Designing an antibody Fv against a Christensenella HPt domain

A histidine on the face of a helix is the landmark of this site, surrounded by lysines, arginines and hydrophobic side chains. It belongs to the target, an HPt domain-containing protein from Christensenella, whose sequence here may cover only one domain.

Target: MNREKLIAAGIDYDDGLKRMSGNEALYEKFLIKFLQDDNIHILGKSGQVDTDTVFRAVHTLKGVSATLGIKELAEACDVICKKIRAGETDYELNEVYRRYGNVAQAIEAEVK

Starting antibody Fv: VH: QITLKESGPTLVKPTQTLTLTCTVSGFSLTRYDVHWIRQPPGKALEWLGVIDSDGDAYYNAAFMSRLTITKDNSKNQVVLTMNNMDPVDTATYYCARQYYMRLFFDYWGQGTLVTVSS VL: DIQMTQSPSSLSASVGDRVTITCKASQDISENLAWYQQKPGKAPKLLIYDADFRFTGVPDRFSGSGYGTDFTFTISSLQPEDIATYFCQQYYIFPPTFGQGTKLEIK

Predicted structure:
């Protein structure tokens, strides 16, 4: 994968690679598998499932994003986690979707 | 119900090859990564390796020269092969399911004790 | 590899007691720490991940806290069924590594 294109899309490649102990093949495999993560689809159903299910999905997406060096998406997820913990029910997922879309598009472009 | 179960020999002689099978139920090996972890008596657990949903395997550097992990998706089986066994390899061996793309484990087998002695 | 050190190695407590177990990492692991319970002869169970986030179905008496290198696992009111070995695991840097475990017994 092209490191500079991933960085431009908001993926801190060096941080993600460091967490994988410099194993590029392992890190890039995890980036590809990020496209298969069901949690973003669970968030798409947020009005149709209970709050605990939404909370677990967004918390998982936060952790996955942080592990891969996708820091802005992880932060967007963290904002939602904090709102749910505070008992809020009117949070907006727009920033999560925008950050996810940008990252997913960049990863897809690199696997062609 | 998600389950994992380890099976194989409980006694192995030094220099022999160990083969353990992890049989899974309640989830697909095409969707989840399965790991092997062992615990020597009185010691901390040691991570051995993983086979991912695509069938690619990754190993702990300390063991990678002796380890092979394979799977058969249709049989729900993950197989650990460890060559050149030594008495220090005596341990309880576990298979475990990875939580999404996070390197921690939401479901474990009960483990199988493998003793290596002459 | 990141070394994980648990204390105490064993602990006896009475039903209803507050129990505290600690786990220390040899370097900063952020909040990337999980806690497991393993009862004798049974599979380990995930209790807590990300230092303080309870896994689904885990009772509220189990909690975790910490960030960086120092982590705490607490049982707020010990129950008879909580007899087990408890161990921590880091997943900040590959490969994942484990604490040596704490054996919890009832007085």
């Amino acid at each position: 994968m092209n490191r500079e294109k991933l960085i431009a899309a908001g993926i801190d490649y060096d941080d993600g690679l460091k967490r994988m102990s410099g194993n590029e093949a392992l890190y890039e495999k995890f980036l590809i598998k990020f496209l298969q993560d069901d949690n973003i689809h669970i968030l798409g159903k947020s009005g149709q499932v209970d709050t605990d299910t939404v909370f677990r999905a967004v918390h998982t997406l936060k952790g996955v994003s942080a592990t891969l060096g996708i820091k802005e998406l992880a932060e967007a997820c963290d904002v939602i986690c904090k709102k749910i913990r505070a008992g809020e029910t009117d949070y907006e997922l727009n920033e999560v979707y925008r950050r996810y879309g940008n990252v997913a598009q960049a990863i897809e472009a690199e696997v062609k | 119900q998600i389950t994992l179960k380890e099976s194989g020999p409980t006694l192995v002689k030094p220099t022999q090859t160990l083969t353990l099978t992890c049989t899974v139920s309640g989830f697909s090996l095409t969707r989840y990564d399965v790991h092997w972890i062992r615990q020597p008596p009185g010691k901390a657990l040691e991570w051995l390796g993983v086979i991912d949903s695509d069938g690619d395997a990754y190993y702990n550097a300390a063991f990678m020269s002796r380890l092979t992990i394979t799977k058969d998706n249709s049989k729900n089986q993950v197989v650990l092969t460890m060559n050149n066994m030594d008495p220090v390899d005596t341990a309880t061996y576990y298979c475990a399911r990875q939580y999404y793309m996070r390197l921690f484990f939401d479901y474990w087998g009960q483990g199988t004790l493998v003793t290596v002695s002459s | 590899d990141i070394q994980m050190t648990q204390s105490p190695s064993s602990l006896s407590a009475s039903v209803g007691d507050r129990v505290t177990i600690t786990c220390k990492a040899s370097q900063d692991i952020s909040e990337n720490l999980a806690w497991y319970q393993q009862k004798p002869g049974k599979a380990p169970k995930l209790l807590i991940y990300d230092a303080d986030f309870r896994f689904t179905g885990v009772p509220d008496r189990f909690s975790g806290s910490g960030y960086g290198t120092d982590f705490t696992f607490t049982i707020s009111s010990l129950q008879p069924e909580d007899i087990a070995t408890y161990f921590c695991q880091q997943y900040y840097i590959f490969p994942p590594t484990f604490g040596q475990g704490t054996k919890l017994e009832i007085k």

Every structure and effect described here comes from computational prediction and assessment of the interface, not from measurement. Numbering runs sequentially along each chain and follows no antibody scheme. Binder residues are marked heavy or light, and all other numbered residues are the target's. Each candidate is compared with the parent sequence, the best design up to that point.

What happens with heavy D56A and light Y92E together? Heavy Asp56 forms a salt bridge with Lys29, and light Tyr92 rests against Arg19.

Prediction: The modelled interface deteriorates, and the pair is dropped. The glutamate gains a salt bridge with Arg19, while the alanine hardly reaches Lys29. The new charge pair may not repay the lost bridge and aromatic packing, though either replacement could be responsible.

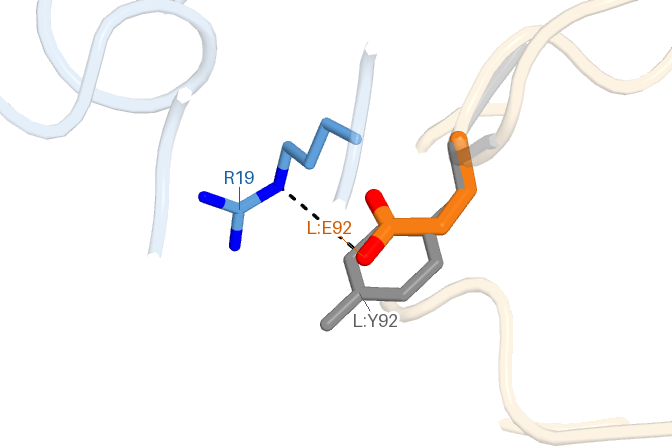
Light Y92E beside target Arg19, with the old side chain gray, the new one orange and target residues blue. In every panel, a dashed line is a polar contact in that particular model; the text goes by what most predictions agree on, which may be fewer bonds.

What does light T56Q do, where the threonine hydrogen-bonds to target Arg56?

Prediction: The effect is about neutral, so the parent sequence stays. Glutamine only grazes Arg56, which suggests that this hydrogen bond contributes little.

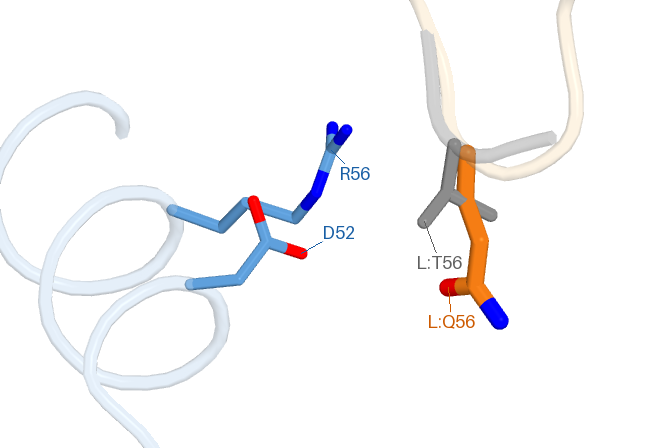
Light T56Q with target Asp52 and Arg56.

Heavy Tyr58 lies against Leu26. How does heavy Y58W fare?

Prediction: This candidate is predicted to bind better and becomes the parent sequence. Tryptophan keeps Leu26 and also reaches Ala25 and Lys29. Its larger ring system probably covers more of the helix's nonpolar surface, including the hydrocarbon stem of the lysine.

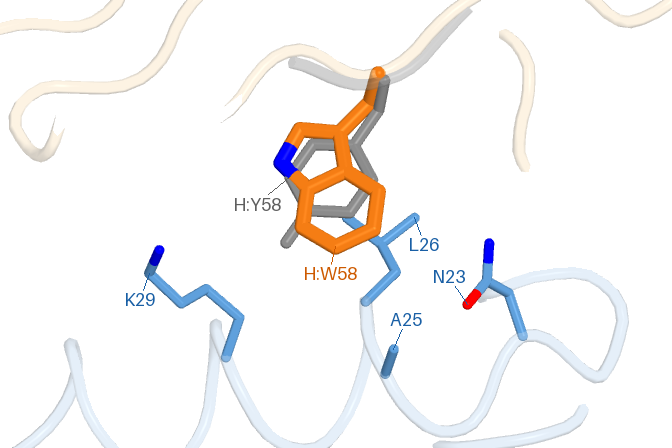
Heavy Y58W with target Asn23, Ala25, Leu26 and Lys29.

What follows from light I93T, which replaces an isoleucine in contact with Lys18?

Prediction: The predicted effect is negative, and isoleucine stays. Threonine leans on Arg19 instead, and heavy Asp52 gains a salt bridge with Lys33. A smaller, more polar side chain may fit this part of the light CDR3 loop less well.

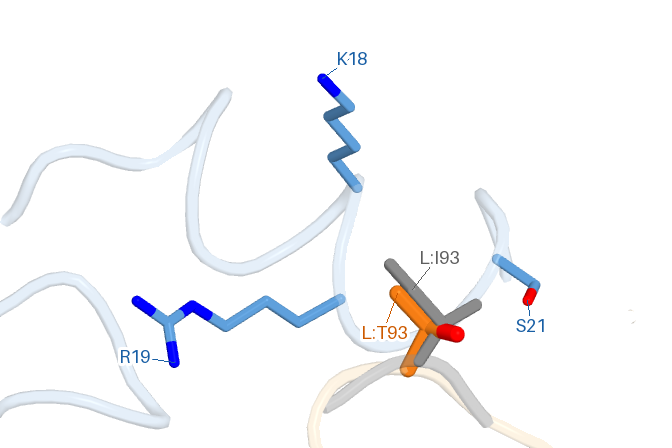
Light I93T with target Lys18, Arg19 and Ser21.

How do heavy D54S and light F55L act together? Heavy Asp54 lies against Lys29 and forms salt bridges with it and Lys33, while light Phe55 just brushes Arg56.

Prediction: The candidate is predicted to bind worse and is set aside. Serine offers Lys29 only a hydrogen bond, and leucine has no stable target contact. Hydrogen bonds from heavy Ser53 and light Arg54 disappear, although heavy Tyr100 gains others at Asp37 and Asp38. Losing a negative charge beside two lysines is a plausible cause, but it is not tested alone.

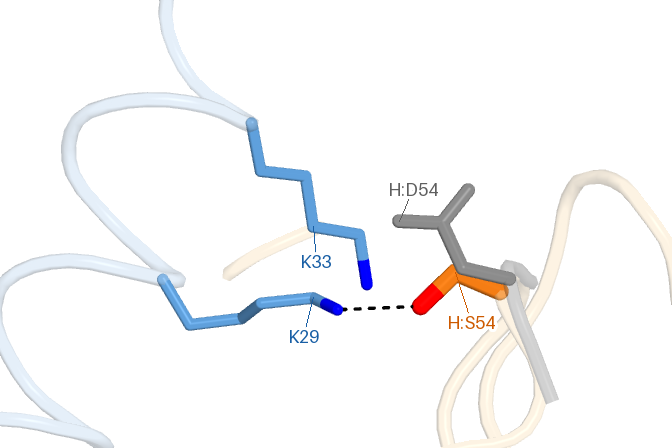
Heavy D54S with target Lys29 and Lys33.

Heavy Met101 nestles among Phe30, Lys33, Phe34 and Val64. What comes of heavy M101L?

Prediction: The modelled interface improves, and leucine enters the parent sequence. It touches the same four residues, so the contacts alone do not explain the gain. A branched, less flexible side chain may fill this hydrophobic patch while giving up less freedom of movement.

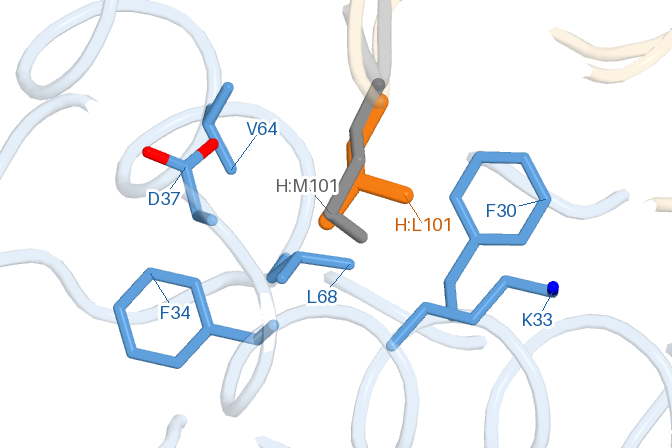
Heavy M101L among target Phe30, Lys33, Phe34 and Val64.

What about light D50Y with light I93T? Light Asp50 hydrogen-bonds to His59, and light Ile93 now only skims Lys18, Arg19 and Ser21.

Prediction: The predicted effect is strongly negative, and neither is kept. The binder cannot be placed reliably, so its new contacts are unknown. Tyrosine may be too bulky beside the histidine, but light I93T is already unfavorable by itself and could share the blame.

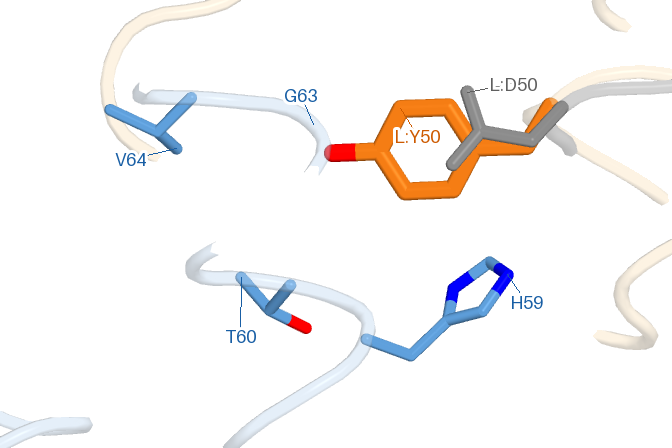
Light D50Y with target His59, Thr60, Gly63 and Val64.

How does a candidate with heavy D52N and heavy Y100R compare? Heavy Asp52 pairs with the charge of Lys29 and touches Lys33, while heavy Tyr100 sits against Asn39 and Thr60.

Prediction: It is predicted to bind much worse and is discarded. Asparagine scarcely meets either lysine. The new arginine forms a salt bridge with Asp38, but heavy Arg31 loses its own bridge to that residue. The pair seems to sacrifice a useful acid while merely swapping partners at Asp38.

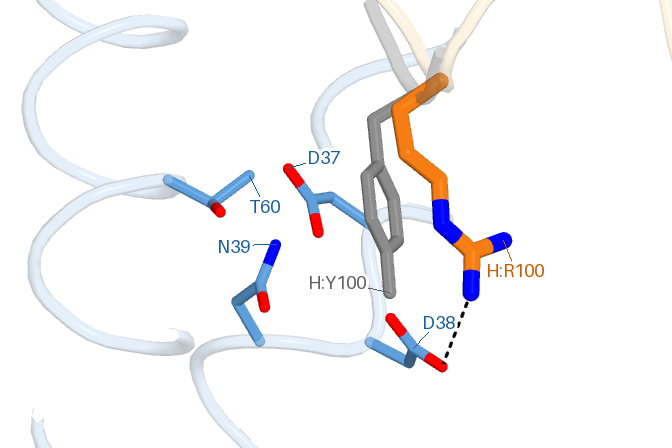
Heavy Y100R with target Asp37, Asp38, Asn39 and Thr60.

What if light D50K replaces the aspartate that hydrogen-bonds to His59?

Prediction: The modelled interface deteriorates sharply, so aspartate remains. Lysine lies along His59 without the hydrogen bond and brings its positive charge close to Lys62. At Thr60, heavy Tyr99 loses its hydrogen bond and heavy Tyr100 its packing. Repulsion probably contributes, and together with the tyrosine candidate this suggests a position suited to a small acid.

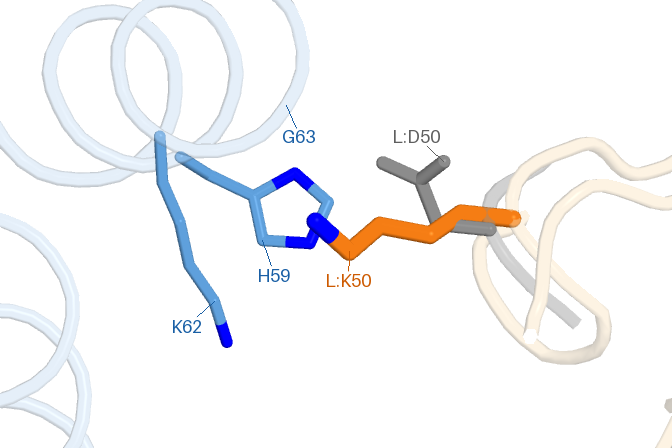
Light D50K with target His59, Lys62 and Gly63.

Light Ile93 has only glancing contact with Lys18, Arg19 and Ser21. What does light I93E bring?

Prediction: Binding is predicted to be worse, and the parent sequence stands. Glutamate rests on Arg19 without forming a salt bridge. Elsewhere heavy Arg31 and heavy Asp54 each lose a bridge, while heavy Asp52 gains one. Nearby positive charge is apparently not enough to make an acid useful here.

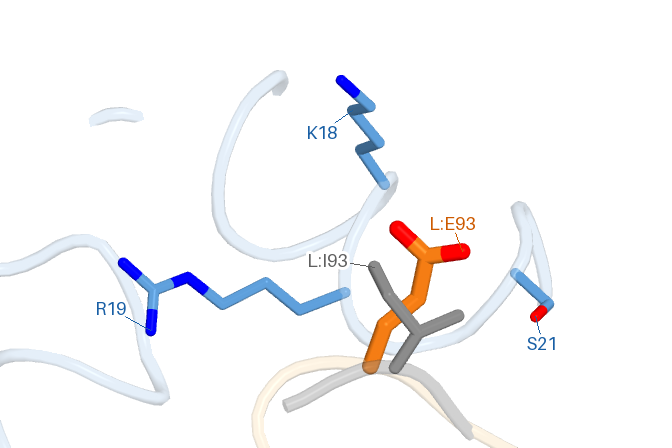
Light I93E with target Lys18, Arg19 and Ser21.

And light I93D, which puts a shorter acid in place of that same loosely contacting isoleucine?

Prediction: The predicted effect is large and negative, and the replacement is rejected. Aspartate hydrogen-bonds to Ser21, but heavy Leu103 leaves Phe30, and heavy Tyr100 shifts from Thr60 to Asp37 and Val64. Isoleucine may support the loop's shape or the binder's seating in a way that polar side chains do not.

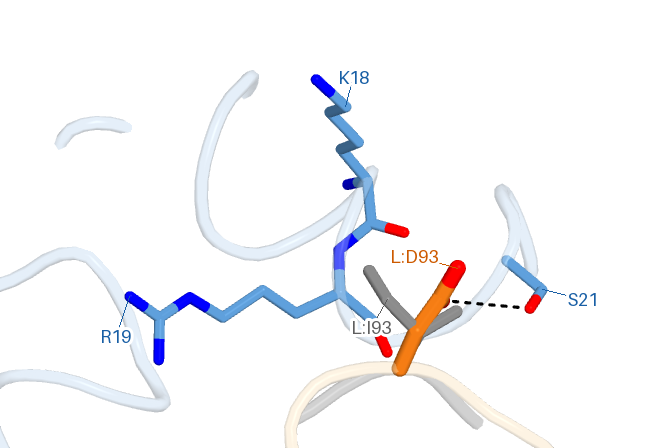
Light I93D with target Lys18, Arg19 and Ser21.

What results from heavy W58Y with light I93R? The tryptophan covers Ala25, Leu26 and Lys29, and the isoleucine sits at the fringe of Lys18, Arg19 and Ser21.

Prediction: The modelled interface deteriorates, and both are dropped. Tyrosine retains only Leu26, while arginine lies against Lys18. Undoing the tryptophan's earlier gain could account for the result, so the arginine's own effect is unclear.

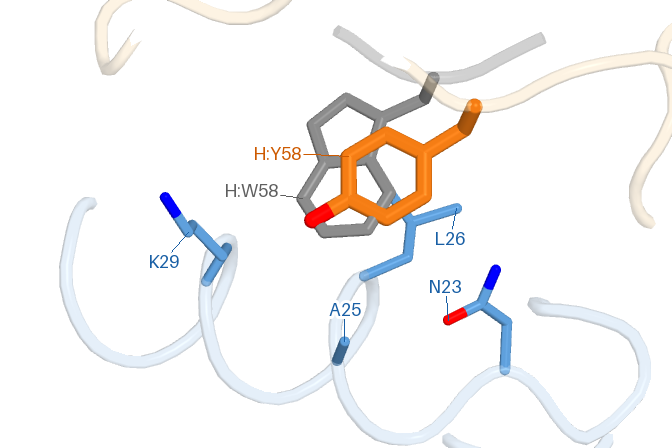
Heavy W58Y with target Asn23, Ala25, Leu26 and Lys29.

Heavy Asp52 forms a salt bridge with Lys29 and rests against Lys33. How does heavy D52K change things?

Prediction: This candidate is predicted to bind far worse and goes no further. The new lysine touches Leu26, Lys29 and Phe30, but the salt bridge is gone, as is the one from heavy Asp54 to Lys33. Added packing seems unable to replace a negative charge here, which also fits the asparagine candidate.

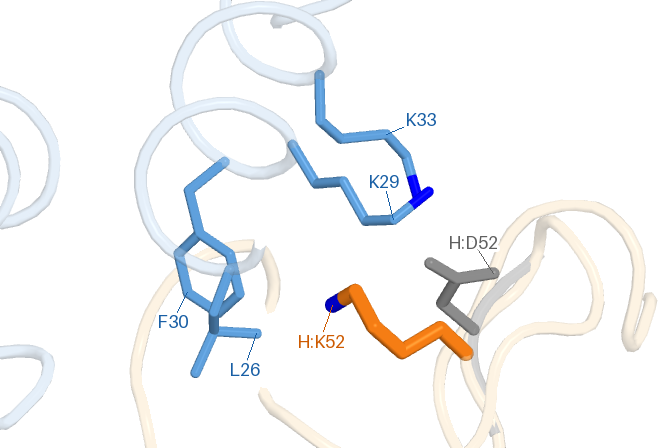
Heavy D52K with target Leu26, Lys29, Phe30 and Lys33.

What is the effect of heavy Y100H, where tyrosine contacts Asn39 and Thr60?

Prediction: The modelled interface holds about level, and tyrosine is retained. Histidine keeps only the Thr60 contact, so reaching Asn39 appears to matter little.

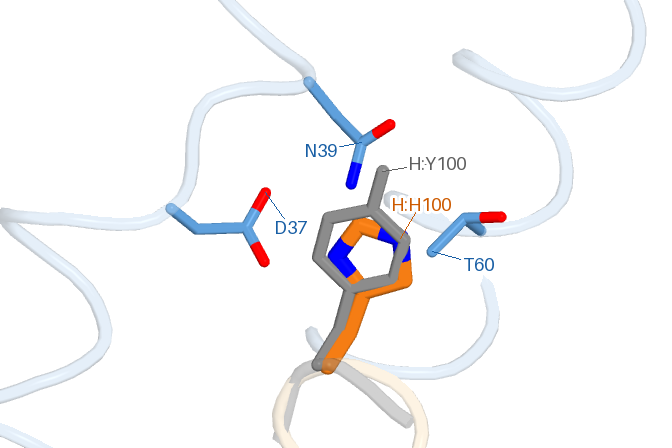
Heavy Y100H with target Asp37, Asn39 and Thr60.

How about heavy Y100N with light F55W? The tyrosine again starts against Asn39 and Thr60, and light Phe55 is just within reach of Arg56.

Prediction: Predicted binding is about the same, leaving the parent sequence unchanged. Asparagine still touches Thr60, and tryptophan makes no more of Arg56 than phenylalanine does. Unless the two effects cancel, heavy position 100 does not seem to need an aromatic ring.

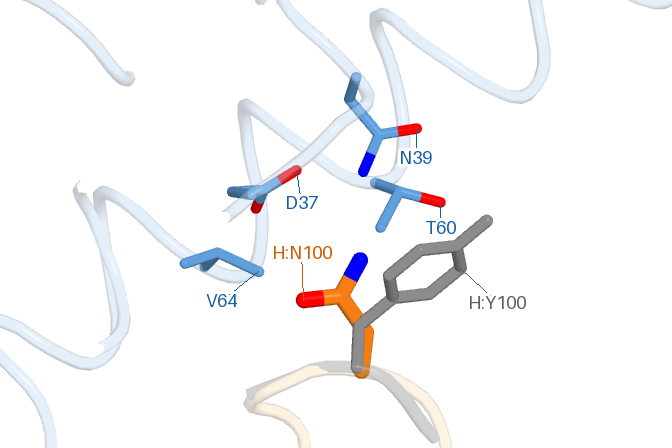
Heavy Y100N with target Asp37, Asn39, Thr60 and Val64.

Light Asn32 brushes Arg19, and light Tyr92 lies against it. What happens with light N32D and light Y92K?

Prediction: The predicted effect is roughly neutral, and neither is adopted. Aspartate forms a salt bridge with Arg19, while lysine presses a like charge against the same residue. Attraction and repulsion may offset each other.

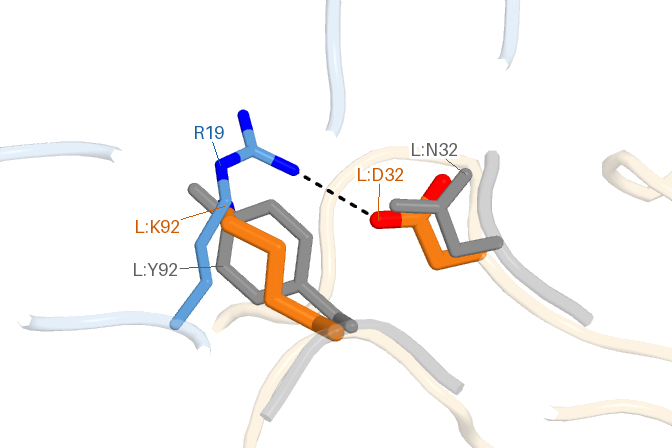
Light Y92K and light N32D around target Arg19.

What do heavy R102L and light S30E do together? Heavy Arg102 lies over Gly63 and Val64, and light Ser30 has no lasting contact with the target.

Prediction: The predicted effect is positive, and both join the parent sequence. Leucine covers the same two residues, and glutamate forms a salt bridge with Arg19. Light Asp50 also settles against His59, and light Asp52 gains a bridge to Arg85. Taking a charge off a nonpolar patch and adding an acid beside an arginine could both help, so neither replacement can be credited alone.

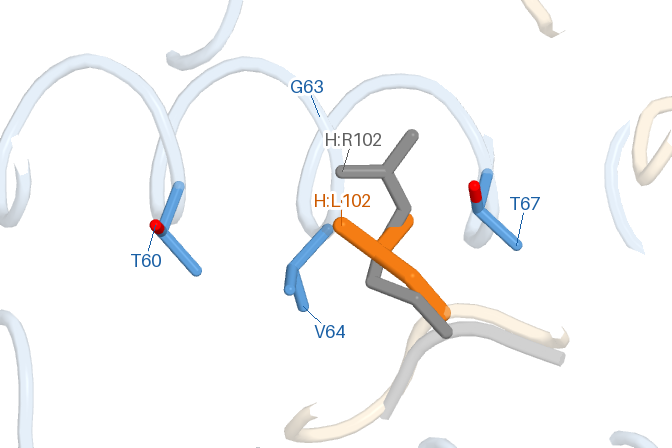
Heavy R102L with target Thr60, Gly63, Val64 and Thr67.

How does heavy Y99F fare alongside light F55E? Heavy Tyr99 both touches and hydrogen-bonds to Thr60, while light Phe55 grazes Arg56.

Prediction: There is little change in the modelled interface, and the parent sequence stays. Phenylalanine keeps the packing at Thr60 but lacks the hydroxyl for the hydrogen bond. Glutamate forms a salt bridge with Arg56, which also gains a hydrogen bond from light Thr56. These changes may balance, or each may be small.

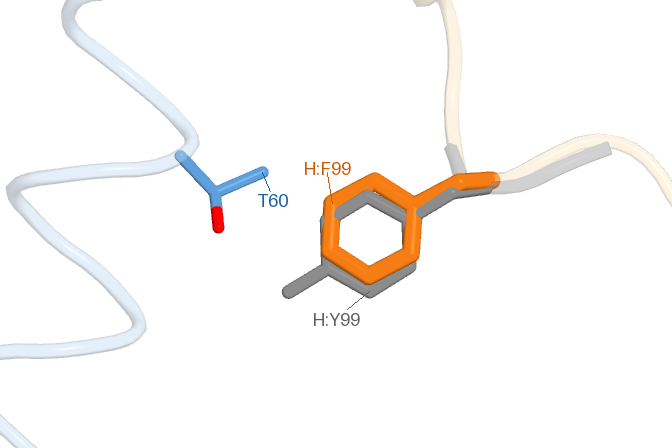
Heavy Y99F beside target Thr60.

The best design overall carries heavy Y58W, heavy M101L, heavy R102L and light S30E. It is predicted to bind far better than the starting Fv, and its interface is modelled with confidence.

Final sequence: VH: QITLKESGPTLVKPTQTLTLTCTVSGFSLTRYDVHWIRQPPGKALEWLGVIDSDGDAWYNAAFMSRLTITKDNSKNQVVLTMNNMDPVDTATYYCARQYYLLLFFDYWGQGTLVTVSS VL: DIQMTQSPSSLSASVGDRVTITCKASQDIEENLAWYQQKPGKAPKLLIYDADFRFTGVPDRFSGSGYGTDFTFTISSLQPEDIATYFCQQYYIFPPTFGQGTKLEIK

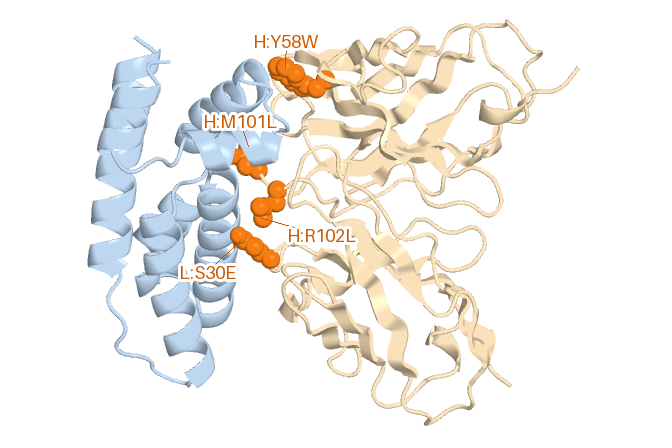
The whole final complex, with the target pale blue, the binder pale orange and the side chains that differ from the start as orange spheres.

What, then, does this target want from a binder? The predictions favor hydrophobic side chains on its helices, with acids placed to meet the surrounding positive charges. Tryptophan at heavy 58 covers Ala25 and Leu26, and leucine at heavy 101 fits among Phe30, Lys33, Phe34 and Val64, with heavy Leu103 also on Phe30. Leucine at heavy 102, over Gly63 and Val64, is favored in combination with glutamate at light 30, facing Arg19.

Among the acids, the clearest support is for heavy Asp52 at Lys29 and for light Asp50, which in the final model meets both His59 and Lys62. Heavy Asp54 and heavy Asp56 also look worth keeping near Lys29, though their evidence comes from paired replacements. Light Tyr49 and light Phe53 flank His59, and light Phe94 lies on Met20 and Leu26, but no candidate tests them.

The predictions argue against lysine at heavy 52 or light 50, and against threonine or an acid in place of light Ile93, despite its sparse contacts. Heavy 100 appears to tolerate histidine or asparagine, and light 56 glutamine. A new salt bridge is no guarantee of better predicted binding, since several candidates gain one and still stay level or fall behind.